The target is a DUF3223 domain-containing protein.

Target sequence: MTSRLLLALREVVTMSYSLGGLAFATKQKVANHASAVLNRAGLGEVLRGSDESFARDLLAHHPEADRKHGAGIFWITVALIPEWGTRNFLVFREDGSIDNWSIKKCINNLRPEGH

Starting minibinder: MSLEKLKEILKETAKEVAKEMGEVEEDSIQDALFSAAPAILFVVRRGGGRADLEPTVRAYAYGVLRIKYGLSEEQAEEVMKVIMESLSRRLQEQ

Folding the sequences together gives this model.
Amino acid sequence: MTSRLLLALREVVTMSYSLGGLAFATKQKVANHASAVLNRAGLGEVLRGSDESFARDLLAHHPEADRKHGAGIFWITVALIPEWGTRNFLVFREDGSIDNWSIKKCINNLRPEGH
Amino acid sequence: MSLEKLKEILKETAKEVAKEMGEVEEDSIQDALFSAAPAILFVVRRGGGRADLEPTVRAYAYGVLRIKYGLSEEQAEEVMKVIMESLSRRLQEQ
């Protein structure tokens, strides 16, 4: 009985998504974390550590991830994206070209771990 | 201000910065500034001054200088300083 209760509690607190070594129960929590990363970074700041890992993992879920990666990602910063009027990740590729991606598309394309 | 007018200002900025720096190609500076042009225009149209412009320009231009054109950290930092001095003055003159 106690063991089944503990297993039931684990099932209720299920971490469905893993990005950058962090676990998230819902897509909304992933979105909240992306917003937190964007807000705490200075404009033009190169992401490092867990924030860099998170952003790289998130980009990999974009429906057009192969095109977004291109020559390979050199680093990721935070910038004002004039098309949207908001802050977003700005990707610098190995050849120096620049792109950005929709965080919403990445999050919408996430798939739960453990199916 | 139009994007075409801004690009003219950025070309003149790149020319002045290249003349001041002497060791950095004008085309490299222009390319870096053009990468930032839409974001600069957005800030300018909303009445932003140098404090809003500097991080916006840096967010785009610094990486182009470092990654595409291979400038050292020290060179890119100096180019950014001269860019902001020239660009801010030219934008105020509008």

All structures and binding outcomes here are computed predictions, not measurements.

## Round 1: position 67

Checked in silico, phenylalanine in place of the binder's Ile67 looks like a large downgrade from the starting design, the first incumbent. Ile67, on helix 3, rests against target Phe74, Trp75, Phe92 and Gly96, while the variant has no reliable placement. This largely aromatic patch suits a hydrophobic side chain, but a phenyl ring may be too bulky.

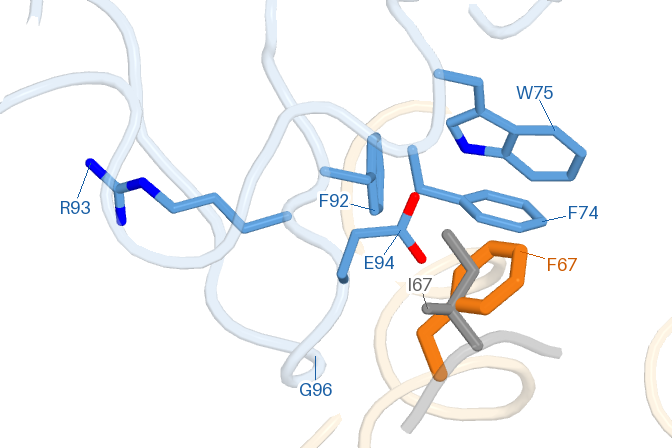
Phenylalanine (orange) in place of Ile67 (gray), with target residues including Phe74, Trp75 and Phe92 in blue. Throughout, dashed lines are the polar contacts of just the one model drawn; the text goes by what most predictions agree on, which may be fewer bonds.

## Round 2: positions 5, 42 and 67

Glutamate in place of both Lys5 and Phe42, with phenylalanine in place of Ile67, has a strongly unfavorable predicted effect on binding. Binder Lys5, on helix 1, makes no stable contact, whereas Phe42, on helix 2, lies against target Leu80, Pro82 and Gly85. No convincing complex emerges. The mutation at 67 is damaging alone, so the glutamates' share is unknown.

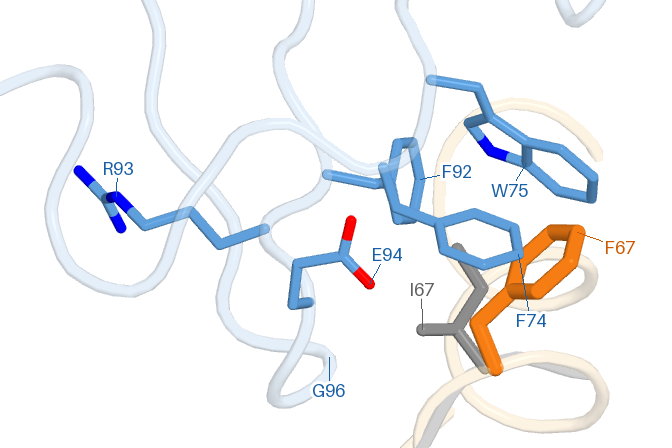
Phenylalanine in place of Ile67, overlaid on the incumbent's pose near target Phe74, Trp75 and Phe92.

## Round 3: position 60

For the variant with isoleucine in place of Tyr60, predicted binding deteriorates sharply. This helix 3 tyrosine touches target Ala79 and Leu90 and hydrogen bonds to the backbone of target Leu80. Isoleucine is shorter and its side chain cannot form that bond, which may be why the binder's position becomes uncertain.

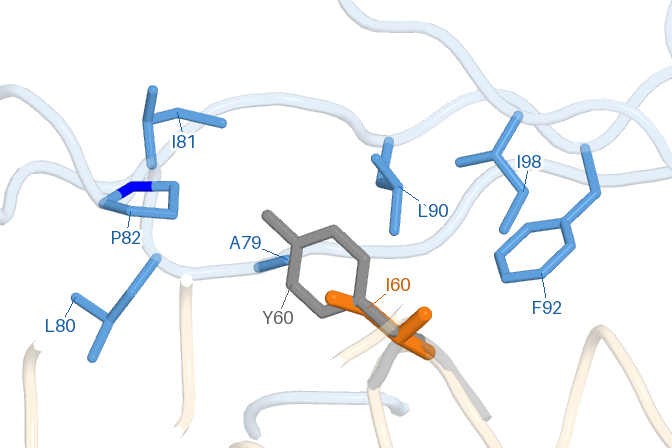
Isoleucine in place of Tyr60, beside target Ala79, Leu80 and Leu90.

## Round 4: positions 31, 39 and 67

When introduced together, glutamate in place of both Asp31 and Ala39 and lysine in place of Ile67 severely impair modelled binding. On binder helix 2, Asp31 has no lasting contact and Ala39 meets target Pro82. The variant cannot be placed with confidence. Charge beside that proline or in the aromatic patch could be costly, but the effects are not separated.

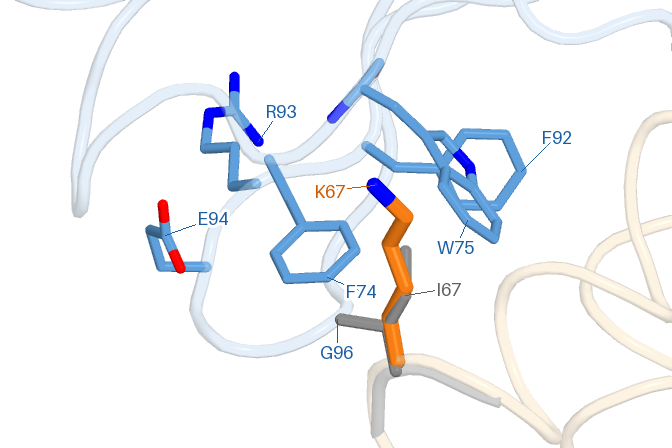
Lysine in place of Ile67, overlaid on the incumbent's pose near target Phe74, Trp75 and Phe92.

## Round 5: positions 42, 60 and 66

Isoleucine in place of Phe42, histidine in place of Tyr60 and glycine in place of Arg66 look like a major downgrade in silico. All the original residues touch the target, with Arg66 on helix 3 leaning on target Trp75. The variant finds no clear binding mode. Smaller side chains may leave gaps, and glycine may loosen the helix, though no single mutation can be blamed.

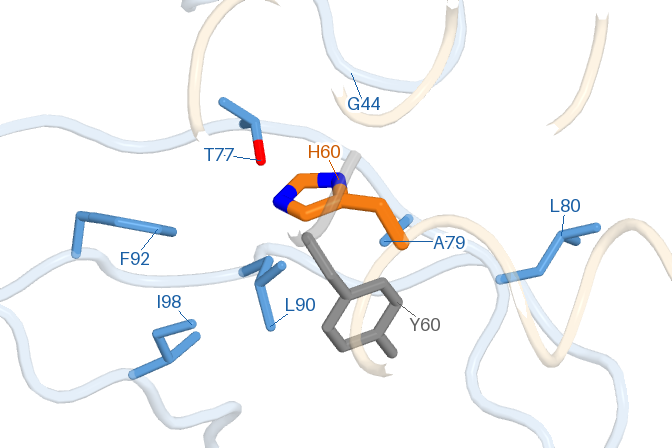
Histidine in place of Tyr60, near target Ala79, Leu80 and Leu90.

## Round 6: position 66

The predicted effect of tryptophan in place of Arg66 is unfavorable for binding. Arginine can lay its flexible chain and positive charge against an aromatic ring like that of target Trp75. A rigid indole may fit less well, although the modelled complex is too uncertain to show this.

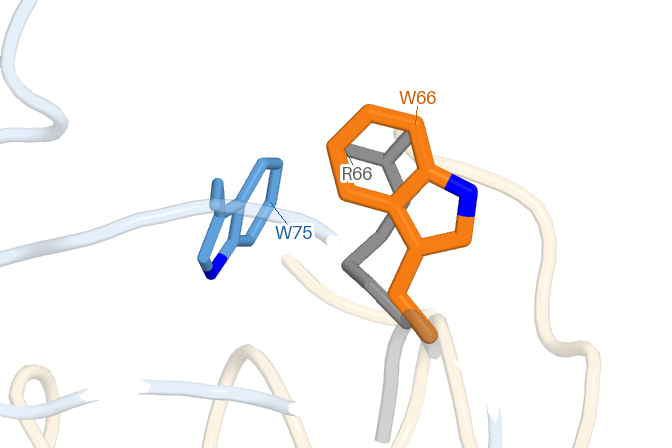
Tryptophan in place of Arg66, with target Trp75.

## Round 7: position 60

With leucine in place of Tyr60, binding is expected to deteriorate greatly. No dependable pose remains. Like isoleucine, leucine offers neither a ring nor a hydrogen bond to target Leu80, suggesting that hydrophobicity alone is insufficient here.

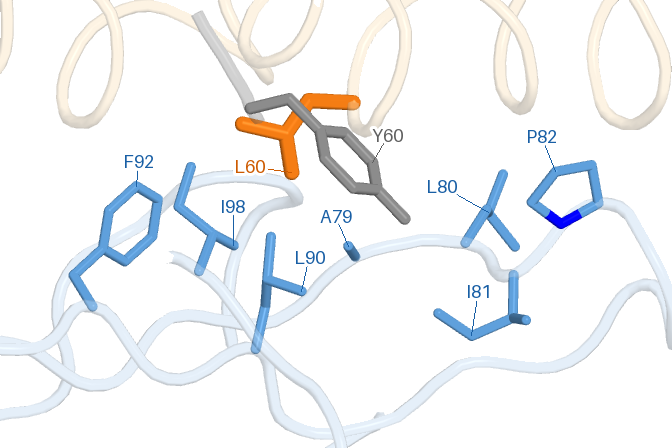
Leucine in place of Tyr60, beside target Ala79, Leu80 and Leu90.

## Round 8: position 63

Introduced into this binder, phenylalanine in place of Gly63 badly impairs predicted binding. The glycine, on helix 3, only grazes target Trp75 and Phe92, yet the variant has no well-defined placement. The absence of a side chain probably lets the helix approach closely, where a ring would collide with the target.

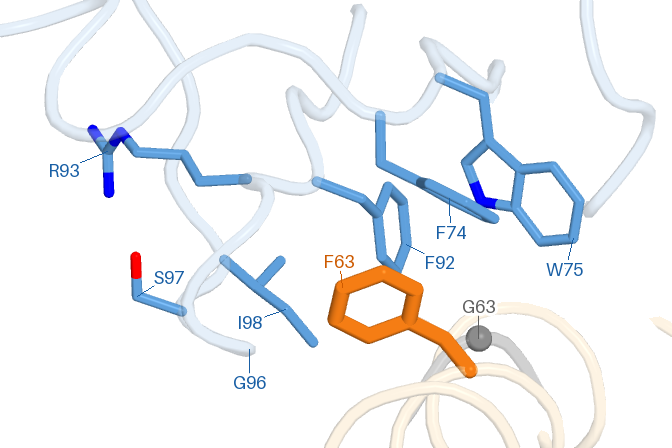
Phenylalanine in place of Gly63, near target Trp75, Phe92 and Ile98.

## Round 9: positions 46, 52 and 70

Checked in silico, asparagine in place of Arg46, glutamate in place of Asp52 and lysine in place of Gly70 look like an upgrade. They sit in helix 2, helix 3 and a loop, respectively, and none engages the target consistently before or after. The contacts do not explain the gain or single out a mutation. All three carry forward in the new incumbent.

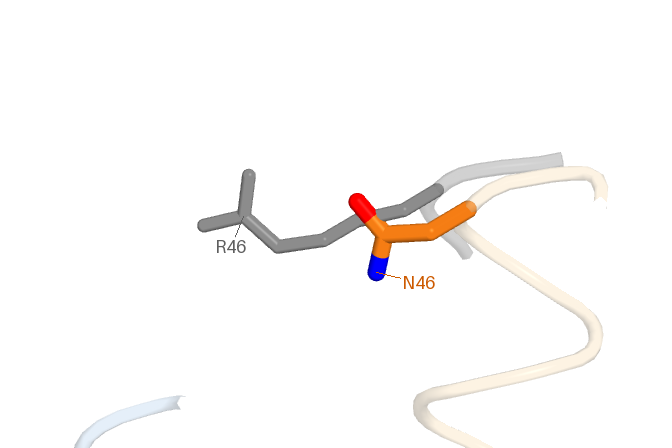
Asparagine in place of Arg46, with no target residue near enough to draw.

## Round 10: positions 42, 59 and 67

Histidine in place of Phe42, glycine in place of Ala59 and glutamate in place of Ile67 have a very unfavorable computed effect on binding. Binder Ala59, on helix 3, sits against target Ala79, so each mutation removes nonpolar surface from a contact. That may explain why no trustworthy complex forms, but the individual costs are unresolved.

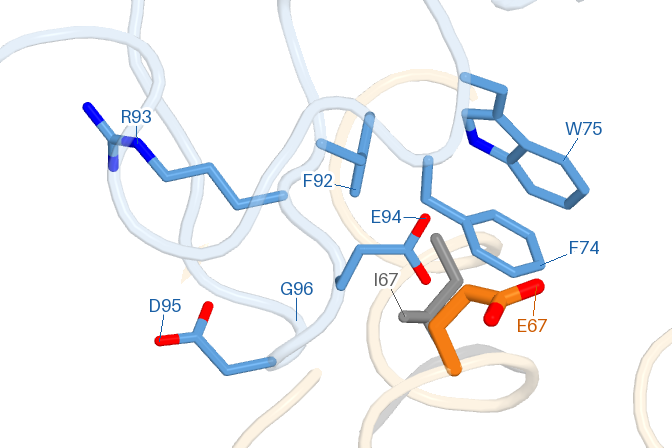
Glutamate in place of Ile67, overlaid on the incumbent's pose near target Phe74, Trp75, Phe92 and Glu94.

## Round 11: position 42

For the variant with tyrosine in place of Phe42, predicted binding improves. Tyrosine covers target Leu80, Pro82 and Gly85 just as phenylalanine does, preserving the often favorable pairing of an aromatic ring with proline. No new hydrogen bond to the target appears, so the hydroxyl's benefit is unexplained. Tyr42 joins the incumbent.

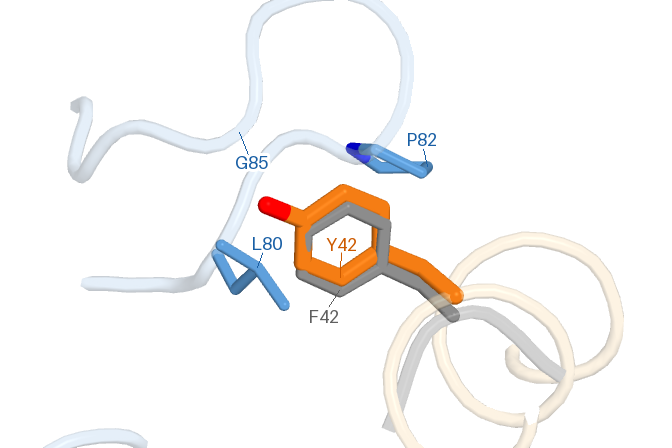
Tyrosine in place of Phe42, with target Leu80, Pro82 and Gly85.

## Round 12: positions 64, 67 and 68

When introduced together, isoleucine in place of Val64, leucine in place of Ile67 and glutamate in place of Lys68 greatly impair modelled binding. On the incumbent's helix 3, Val64 lightly touches target Phe92, Gly96 and Ile98, and Lys68 brushes target Asp95 and Gly96. The variant's placement is unreliable. Altered shape at the aromatic patch or repulsion from target Asp95 could each contribute.

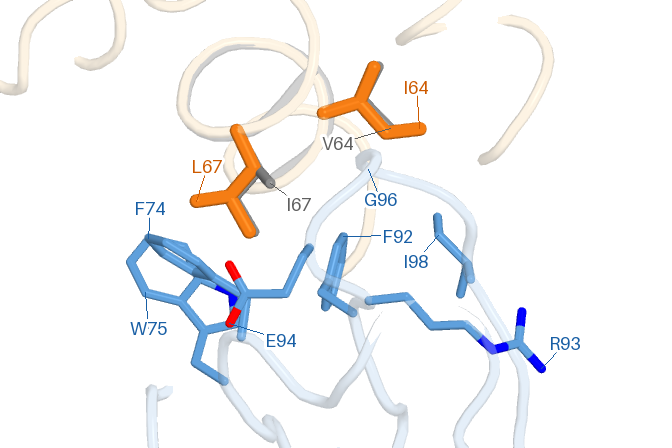
Leucine in place of Ile67 and isoleucine in place of Val64, overlaid on the incumbent's pose near target Phe74, Trp75, Phe92 and Ile98.

## Round 13: position 68

Asparagine in place of Lys68 looks like a large downgrade in silico. Asparagine settles against target Gly96, while binder Ile67 loses its contact with that glycine. The lysine's slight contact with target Asp95 also goes. Lost charge attraction and disturbed neighboring packing are both plausible causes.

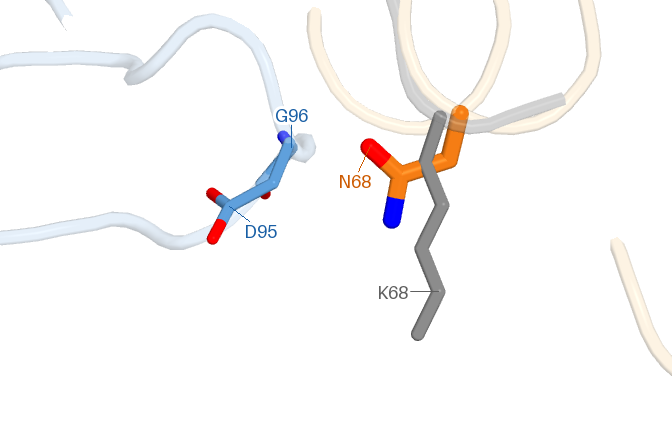
Asparagine in place of Lys68, with target Asp95 and Gly96.

## Round 14: position 42

The predicted effect of alanine in place of Tyr42 is strongly unfavorable for binding. Tyrosine spans target Leu80, Pro82 and Gly85, whereas alanine scarcely reaches the proline. The ring's broad surface appears to be an important support for the interface.

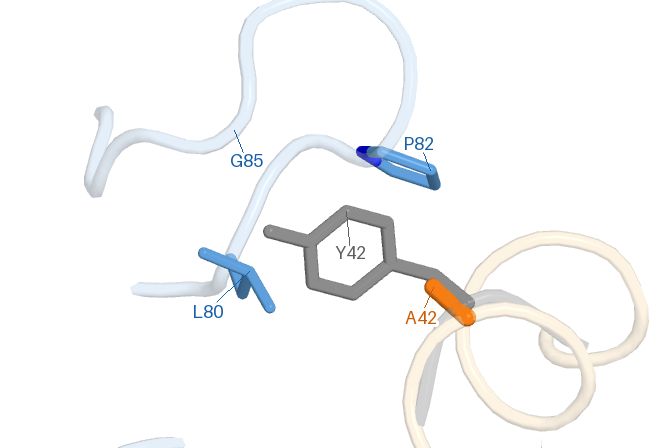
Alanine in place of Tyr42, with target Leu80, Pro82 and Gly85.

## Round 15: position 60

With tryptophan in place of Tyr60, binding is expected to deteriorate. Tryptophan keeps the contacts with target Ala79 and Leu90 and the bond to the Leu80 backbone, and it also reaches target Ile98. The retained bond may explain why the loss is milder than with isoleucine or leucine. The contacts do not account for the loss itself.

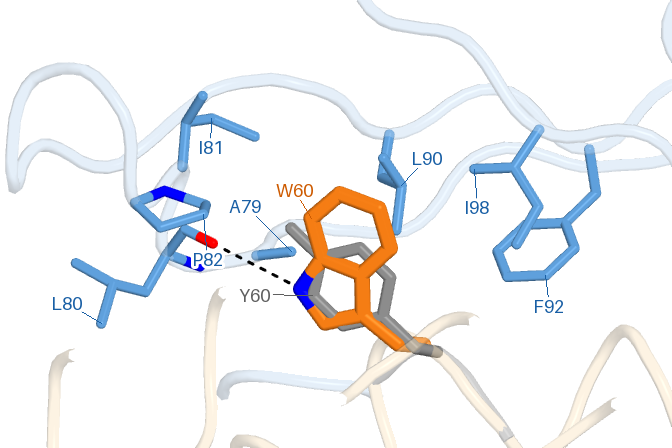
Tryptophan in place of Tyr60, beside target Ala79, Leu80, Leu90 and Ile98.

## Round 16: position 60

Introduced into this binder, phenylalanine in place of Tyr60 severely impairs predicted binding. The ring still meets target Ala79 and Leu90, but the backbone hydrogen bond disappears. Binder Ala39 also loses target Pro82, and binder Tyr42 loses target Leu80. Since only a hydroxyl is removed, its bond probably helps seat helix 2 as well as helix 3.

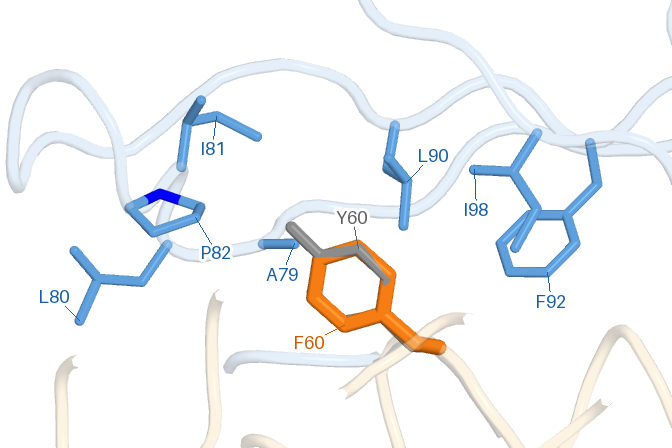
Phenylalanine in place of Tyr60, beside target Ala79, Leu80, Pro82 and Leu90.

## Round 17: position 67

Checked in silico, histidine in place of Ile67 looks like a major downgrade. The isoleucine's fit against the target's aromatic patch gives way to an uncertain pose. A flat, polar ring may match this site in neither shape nor chemistry.

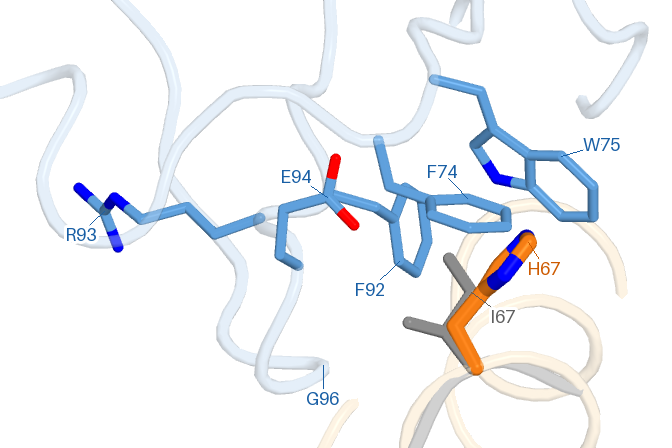
Histidine in place of Ile67, near target Phe74, Trp75 and Phe92.

## Round 18: position 67

Serine in place of Ile67 has an unfavorable computed effect on binding. Serine retains target Phe74 but loses Trp75, Phe92 and Gly96, while binder Lys68 now rests on that glycine. The penalty is smaller than for phenylalanine or histidine, suggesting that the site tolerates underfilling better than a ring.

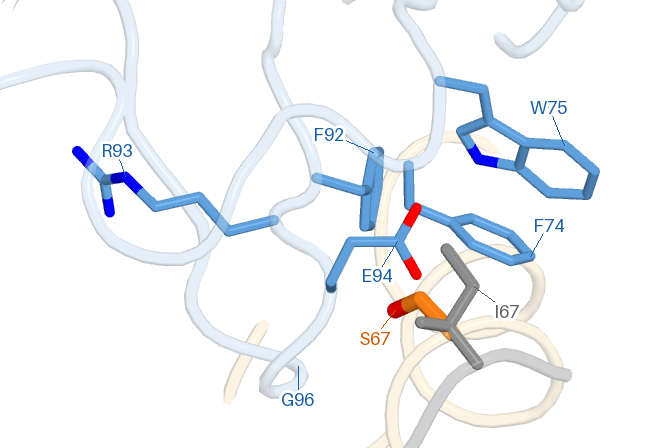
Serine in place of Ile67, near target Phe74, Trp75, Phe92 and Gly96.

## Round 19: position 45

For the variant with asparagine in place of Arg45, predicted binding improves. Neither side chain at this helix 2 position stays in touch with the target, so the contacts offer no explanation. Asn45 is kept.

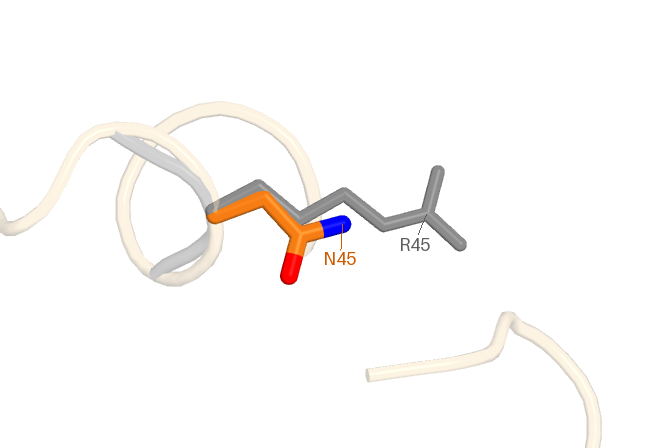
Asparagine in place of Arg45, with no target residue close enough to show.

## The final design

The best design overall is the round 19 variant: MSLEKLKEILKETAKEVAKEMGEVEEDSIQDALFSAAPAILYVVNNGGGRAELEPTVRAYAYGVLRIKYKLSEEQAEEVMKVIMESLSRRLQEQ

It carries tyrosine in place of Phe42, asparagine in place of both Arg45 and Arg46, glutamate in place of Asp52 and lysine in place of Gly70. Its interface is confidently modelled, and its predicted binding is far better than that of the starting design.

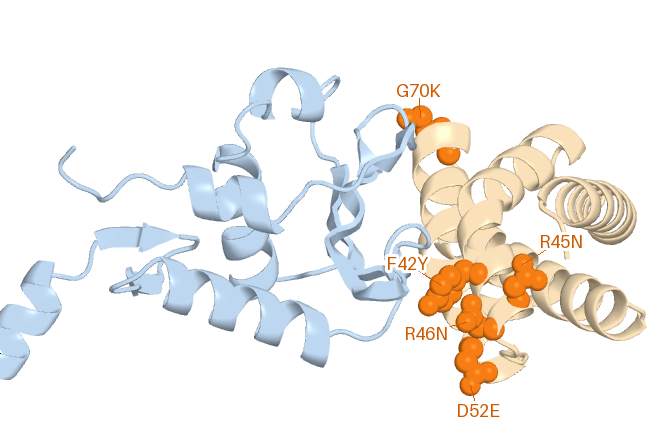
The final complex, with the target pale blue, the binder pale orange and side chains that differ from the start as orange spheres.

## What this target wants

The predictions favor an interface carried by binder positions 42, 60 and 67. Position 42 does best with an aromatic ring over target Leu80, Pro82 and Gly85, with tyrosine ahead of phenylalanine. Position 60 favors a ring that also hydrogen bonds to the target's Leu80 backbone, with tyrosine ahead of tryptophan. Position 67 favors branched, nonpolar isoleucine against target Phe74, Trp75 and Phe92.

Around these, the predictions support keeping binder Gly63 where space seems tight, Arg66 against target Trp75 and Lys68 near target Asp95. They argue against truncating position 42, removing the hydrogen bond donor at 60, or putting rings at 63, 66 or 67. Charges at 42 and 67 also fare poorly, though they are tested only alongside other mutations. Positions without direct target contact are worth varying, since some of the predicted gains arise there.